Minibinder design review: a GyrI-like domain-containing protein

The target was a GyrI-like domain-containing protein from Aliiroseovarius sp.

Target sequence: MVALPSPEFVDAPARCFVGLSDRFTKDTVGKIPALYERFFQAQFCPEHGLCGALFGISYNSAPEGFDYAVAVEVTGNGAVPEGACRIGTVAGRYAVFRHRGPVMEIPQLFEAIFNDWMPGAGVELAEGPVFECYPEDPDCDASDEAGMVMRYEIWVPVKG

Starting binder: SAIEEFEAGFDEILERLNNGELTTEEAKEALEALMMDFYKKMGGDKRFAPAFRATLWYFVQYN

All structures and binding effects here were computed rather than measured, so each is a prediction.

The first variant changed binder Ile3 to Tyr and Lys46 to Tyr, with a strongly negative predicted effect. Position 3 kept its partners. Tyr46 reached target Cys140 and Ala142 but gave up Met150 and the lysine's hydrogen bond to the target's Val149 backbone, a plausible source of the loss.

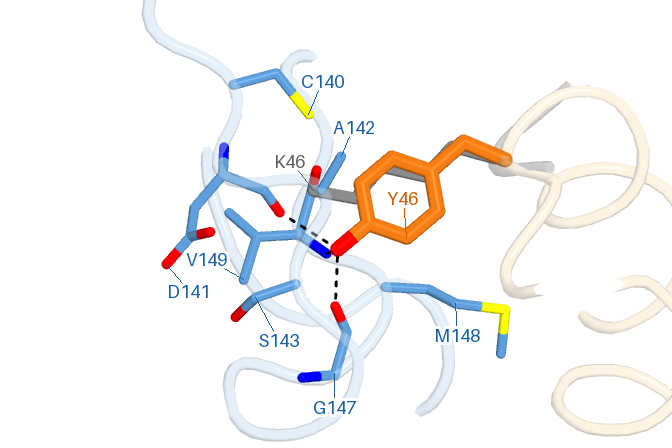
Lys46 to Tyr, old side chain gray and new orange, with target residues including Cys140, Met148 and Val149 in blue. These views use one predicted model apiece and draw its polar contacts as dashes; only those that persist from model to model count as bonds in the text.

Phe10 to Tyr with Tyr39 to Trp was neutral in the prediction, so the parent stayed. Both positions remained aromatic and kept their target partners, Val29 and Gly30 for position 10 and Met148 for position 39.

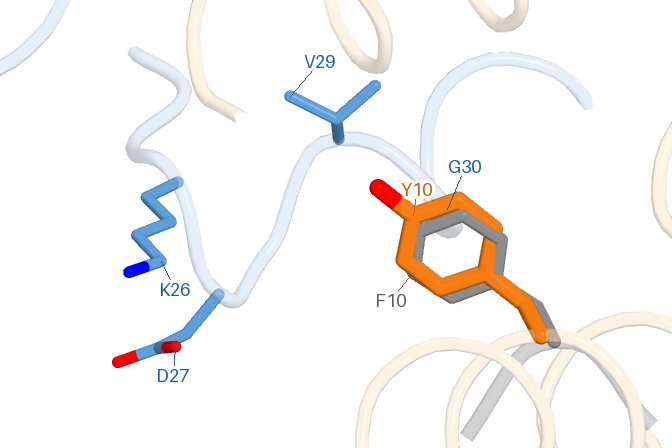
Phe10 to Tyr beside target Val29 and Gly30.

Tyr39 to Ile and Leu56 to Tyr also had a neutral predicted effect. Ile39 still met target Met148, and Tyr56 still met target Pro107, suggesting that either an aliphatic or an aromatic side chain could cover these nonpolar spots.

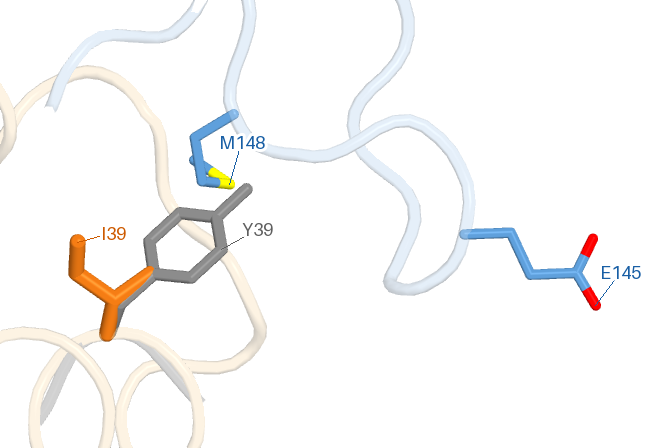
Tyr39 to Ile near target Glu145 and Met148.

For Phe10 to Thr with Phe48 to Leu, the predicted effect was negative. Thr10 lost target Val29. Phe48 had rested against target Tyr36, Glu37 and Phe40, whereas leucine only grazed Glu37. Both smaller residues apparently left surface uncovered.

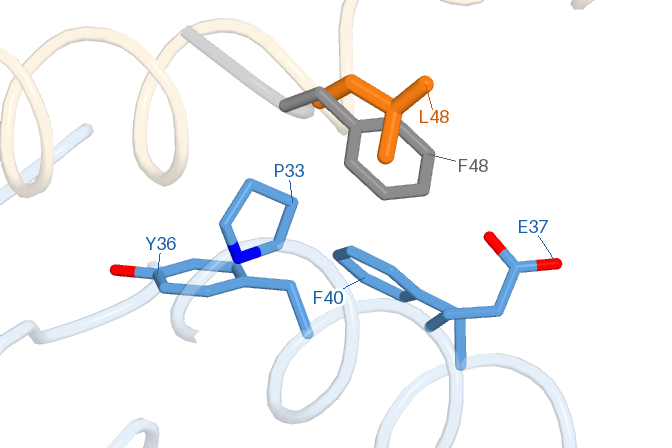
Phe48 to Leu with target Tyr36, Glu37 and Phe40.

Combining Leu14 to Phe, Arg47 to Gln and Pro50 to Glu gave a negative predicted effect. Phe14 made fuller contact with target Lys26 and Asp27, and Gln47 retained target Phe40. Glu50 placed a charge among target Tyr36, Tyr134 and Met150, where shedding its water may have been costly.

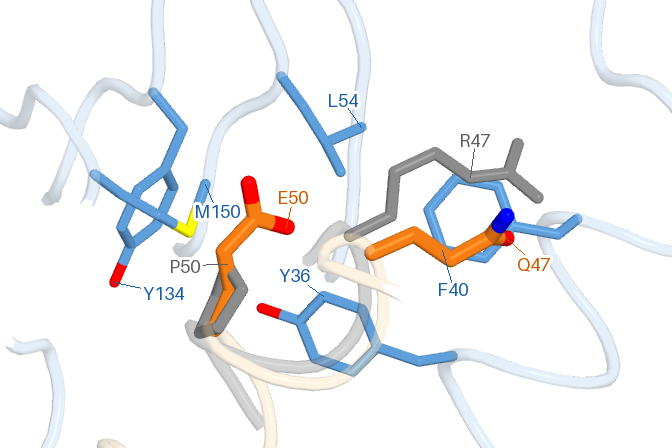
Pro50 to Glu and Arg47 to Gln among target Tyr36, Phe40, Tyr134 and Met150.

Leu14 to Ile, Tyr39 to Asn and Tyr62 to Ile were together predicted to be negative. Positions 14 and 39 kept their neighbors. Ile62 held target Lys26 but lost Phe66, hinting that the contact between aromatic rings mattered.

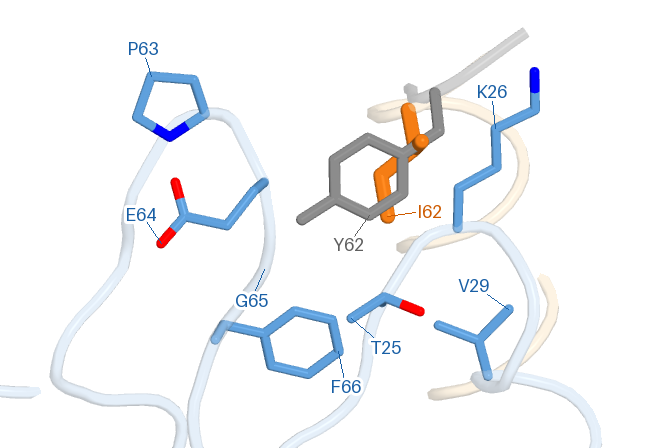
Tyr62 to Ile near target Lys26 and Phe66.

A negative predicted effect followed Phe10 to Leu with Phe48 to Ile. Leu10 lost target Val29, and Ile48 traded target Tyr36, Glu37 and Phe40 for Pro33. Both replacements were hydrophobic, so ring size or shape probably mattered in at least one position.

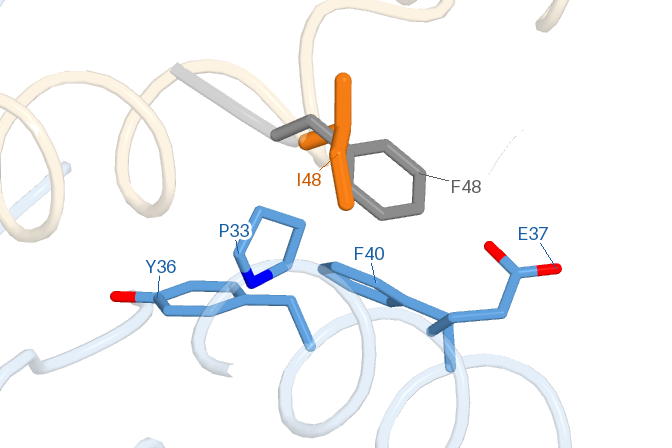
Phe48 to Ile with target Pro33, Tyr36, Glu37 and Phe40.

Lys40 to Arg with Thr55 to Val had a positive predicted effect, and this variant became the parent. Neither residue at 40 made a consistent target contact in this comparison. Position 55 exchanged a hydrogen bond to the target's Val29 backbone for contact with Pro33. Valine has a methyl in place of threonine's hydroxyl, which may have suited this nonpolar patch, though neither mutation was tested alone.

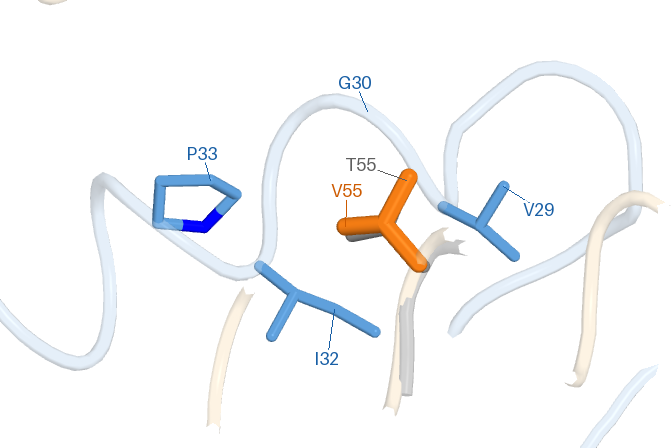
Thr55 to Val beside target Val29, Ile32 and Pro33.

With Ala51 to Gly and Arg53 to Ser, the predicted effect was positive, and both were carried forward. Gly51 lost most of alanine's contact with target Ile32, Pro33 and Tyr36. Arg53 had touched target Ile106 and Phe110 and formed a salt bridge with Glu132. Serine instead hydrogen-bonded to target Glu132 and Tyr134 while sitting against Val103 and Ile106. A small, neutral polar group may have fitted this partly hydrophobic site more easily than a long, charged one.

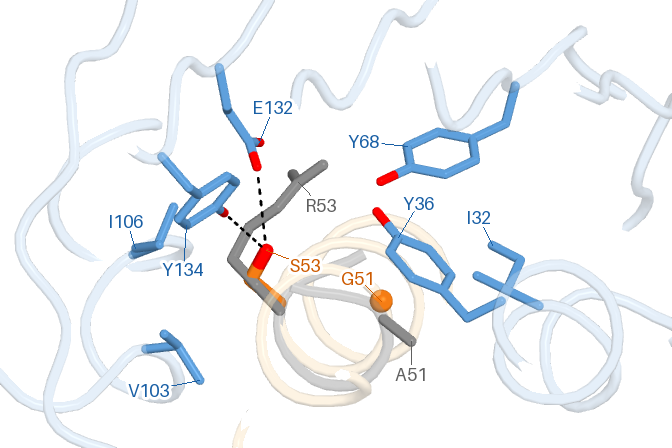
Arg53 to Ser and Ala51 to Gly with target Ile32, Tyr36, Glu132 and Tyr134.

Arg40 to Glu, Phe52 to Leu and Val55 to Pro produced a large negative predicted effect. Glu40 lost the salt bridge that arginine made to target Glu145 in this parent, and Leu52 lost target Met148. Pro55 kept valine's contacts, but proline lacks a backbone amide hydrogen and may have strained the middle of the binder's third helix.

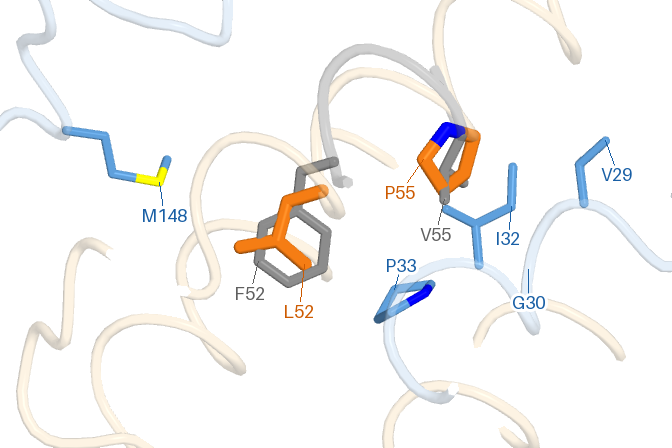
Val55 to Pro and Phe52 to Leu near target Val29, Pro33 and Met148.

The predicted effect of Leu56 to Tyr with Tyr62 to Met was strongly negative. Position 56 shifted from target Met104 to Pro107. Met62 retained target Lys26 and Phe66 but lost Glu64 and Gly65, including a backbone hydrogen bond to the latter. Since Tyr56 had been tolerated in an earlier background, position 62 was the likelier cause.

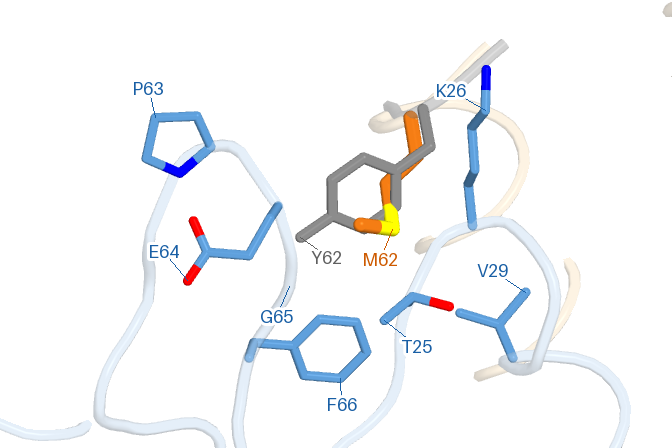
Tyr62 to Met beside target Lys26, Glu64, Gly65 and Phe66.

Leu56 to Val with Tyr62 to Ile was likewise strongly negative in the prediction. Val56 moved to target Pro107, and Ile62 lost the same contacts with the target loop at Glu64 and Gly65. Hydrophobic bulk alone did not seem to replace tyrosine's reach and hydrogen bonding.

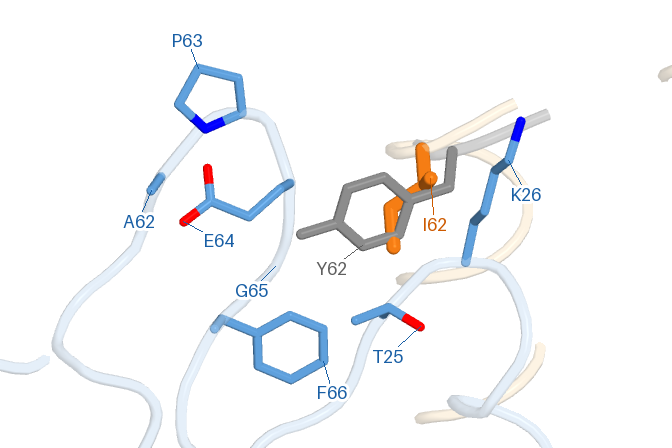
Tyr62 to Ile with target Lys26 and Ala62 through Phe66.

Changing Glu32 to Ile, Arg47 to Tyr and Gly51 to Val had a strongly negative predicted effect. Binder Ile32 only brushed target Met104, which glutamate had contacted, while Tyr47 stayed on target Phe40. Val51 gained contact with target Pro33 and Tyr36, but its branched side chain may have crowded a close approach. Binder Lys46 also lost its bond to target Val149.

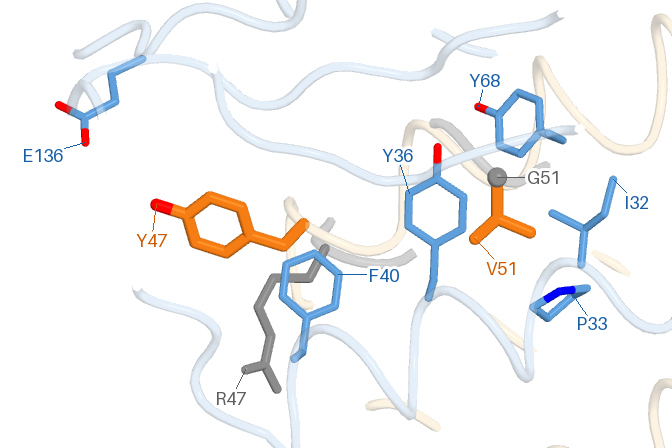
Arg47 to Tyr and Gly51 to Val near target Pro33, Tyr36 and Phe40.

For Gly43 to Pro with Pro50 to Leu, the prediction was negative. Position 43, in a binder loop, had no lasting target contact either way. Leu50 kept target Tyr36 and Tyr134 and swapped Met150 for Met148. These contacts explained little, and adding or removing a proline may instead have altered the backbone.

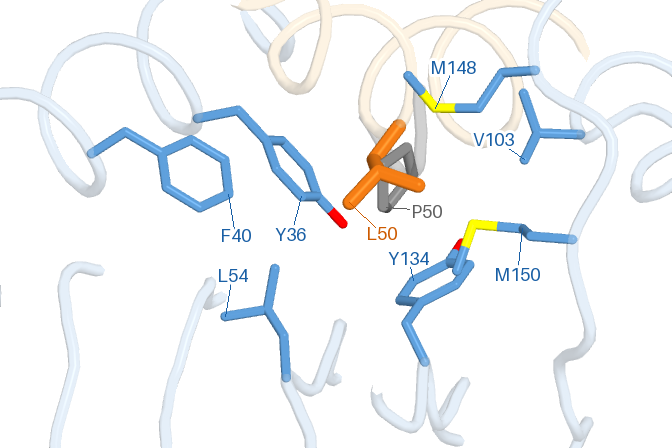
Pro50 to Leu among target Tyr36, Tyr134, Met148 and Met150.

Ile3 to Lys and Lys46 to Tyr gave a large negative predicted effect. Lys3 gained a salt bridge to target Glu37 but lost Pro33. Tyr46 again exchanged the bond to target Val149 for contact with Cys140 and Ala142. Both Tyr46 variants fared badly, but both also replaced Ile3, so the causes could not be separated.

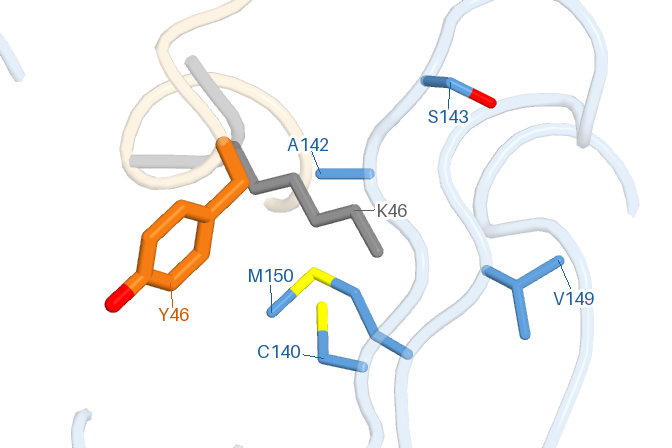
Lys46 to Tyr near target Cys140, Ala142 and Val149.

Ala49 to Ser with Ala54 to Gly was predicted to be strongly negative. Ser49 kept target Val103 but lost Met148 and Met150, and Gly54 lost target Tyr68. The alanine methyls probably filled small nonpolar spaces while also stabilizing the binder helix.

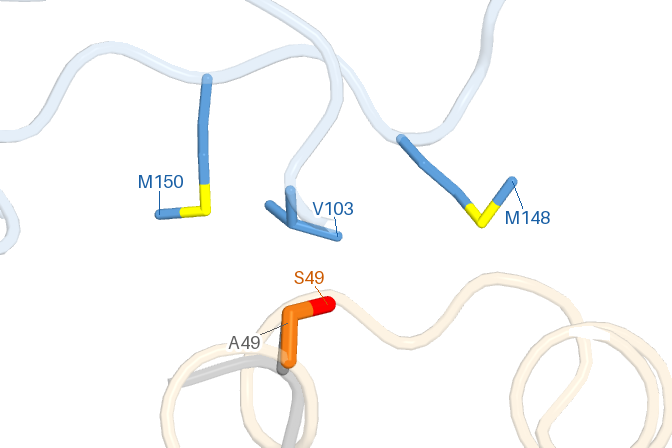
Ala49 to Ser with target Val103, Met148 and Met150.

When Arg47 to Tyr was paired with Phe52 to Tyr, the predicted effect was strongly negative. Tyr47 retained target Phe40, while Tyr52 kept target Pro33 but lost Met148. The added hydroxyl at 52 may have fitted poorly. However, binder Lys46 lost its bond to target Val149 in both Tyr47 variants, so either mutation could have been responsible.

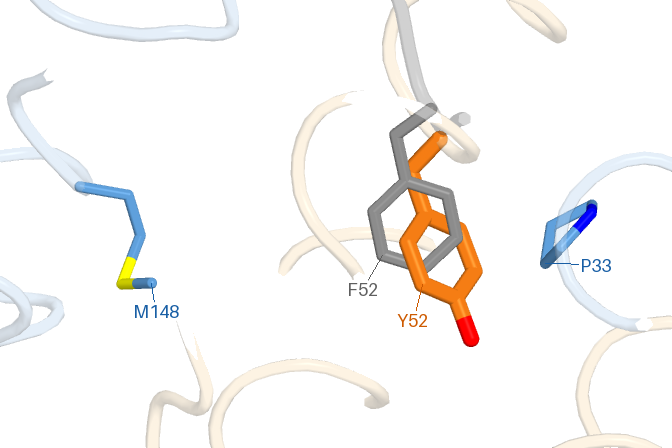
Phe52 to Tyr beside target Pro33 and Met148.

Tyr39 to Ala, Gly44 to Phe and Phe52 to Asn together had a large negative predicted effect. Ala39 still touched target Met148, and Phe44 newly reached target Asp144, Glu145 and Met148. The small, polar Asn52 lost Met148 and scarcely reached target Pro33, which may have outweighed the new loop contacts.

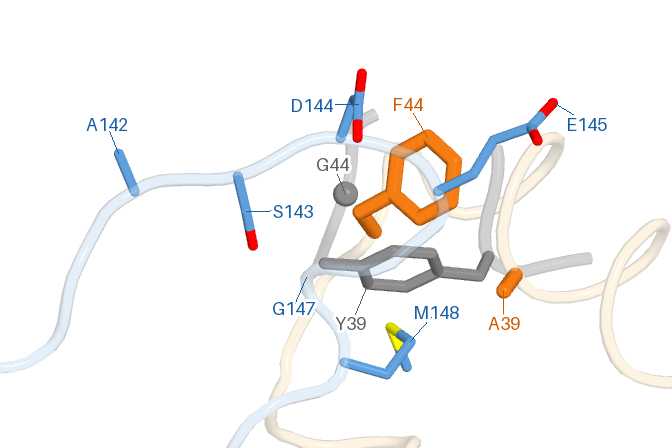
Gly44 to Phe and Tyr39 to Ala near target Asp144, Glu145 and Met148.

Leu17 to His, Gly44 to Tyr and Gly51 to Ala had a positive predicted effect and were kept. Position 17 made no regular target contact before or after. Tyr44 reached target Ala146, and binder Tyr39 gained a hydrogen bond to the target's Glu145 backbone. Ala51 restored contact with target Ile32, Pro33 and Tyr36, suggesting that the earlier gain had come from Ser53 rather than Gly51, although no variant isolated either.

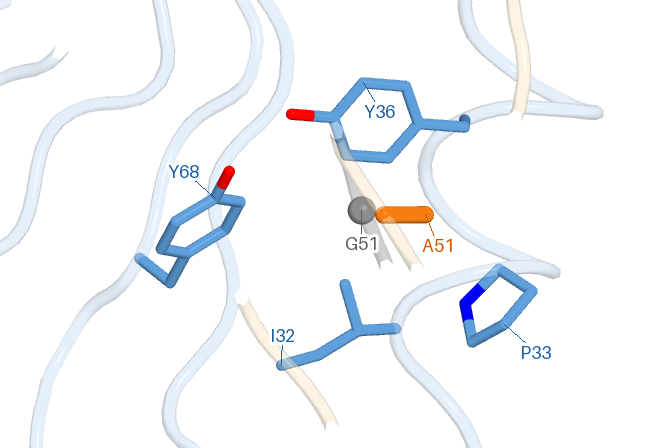
Gly51 to Ala with target Ile32, Pro33, Tyr36 and Tyr68.

This variant was the best overall, with a strongly positive predicted effect relative to the start and a confidently modeled interface. It carried Leu17 to His, Lys40 to Arg, Gly44 to Tyr, Arg53 to Ser and Thr55 to Val.

Final binder: SAIEEFEAGFDEILERHNNGELTTEEAKEALEALMMDFYRKMGYDKRFAPAFSAVLWYFVQYN

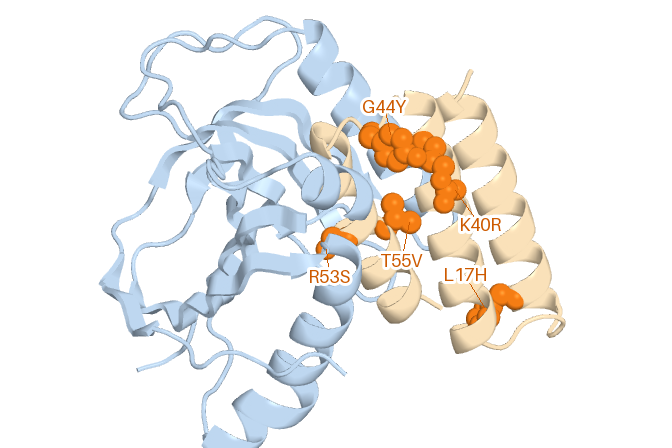
The final complex, with the target pale blue, the binder pale orange and side chains that differ from the start as orange spheres.

The predictions favored an interface carried mainly by the binder's third helix, with compact residues at its center. Binder Ala49, Pro50, Ala51, Ala54 and Val55 fitted a largely nonpolar target surface that included Ile32, Pro33, Tyr36, Tyr68 and Met150. Serine appeared preferable to arginine at 53, perhaps for its size, since its hydrogen bonds did not persist in the final model.

Around that center, the favored binders kept aromatics: Phe48 against target Tyr36, Phe52 against target Met148, and Tyr62 bonded to the target's Gly65 backbone. Binder Trp57 and Tyr58 met target Phe110 and Phe66, respectively, but were never varied. Elsewhere on the binder, the predictions favored a ring at 10 and keeping Ile3, Lys46 and Arg47, allowed some freedom at 39 and 56, and accepted tyrosine at 44. With the caution that mutations always came in groups, they argued against replacing Pro50, Phe52 or Tyr62, shrinking Phe48, putting valine at 51 or proline at 55, and giving up the alanines at 49 and 54.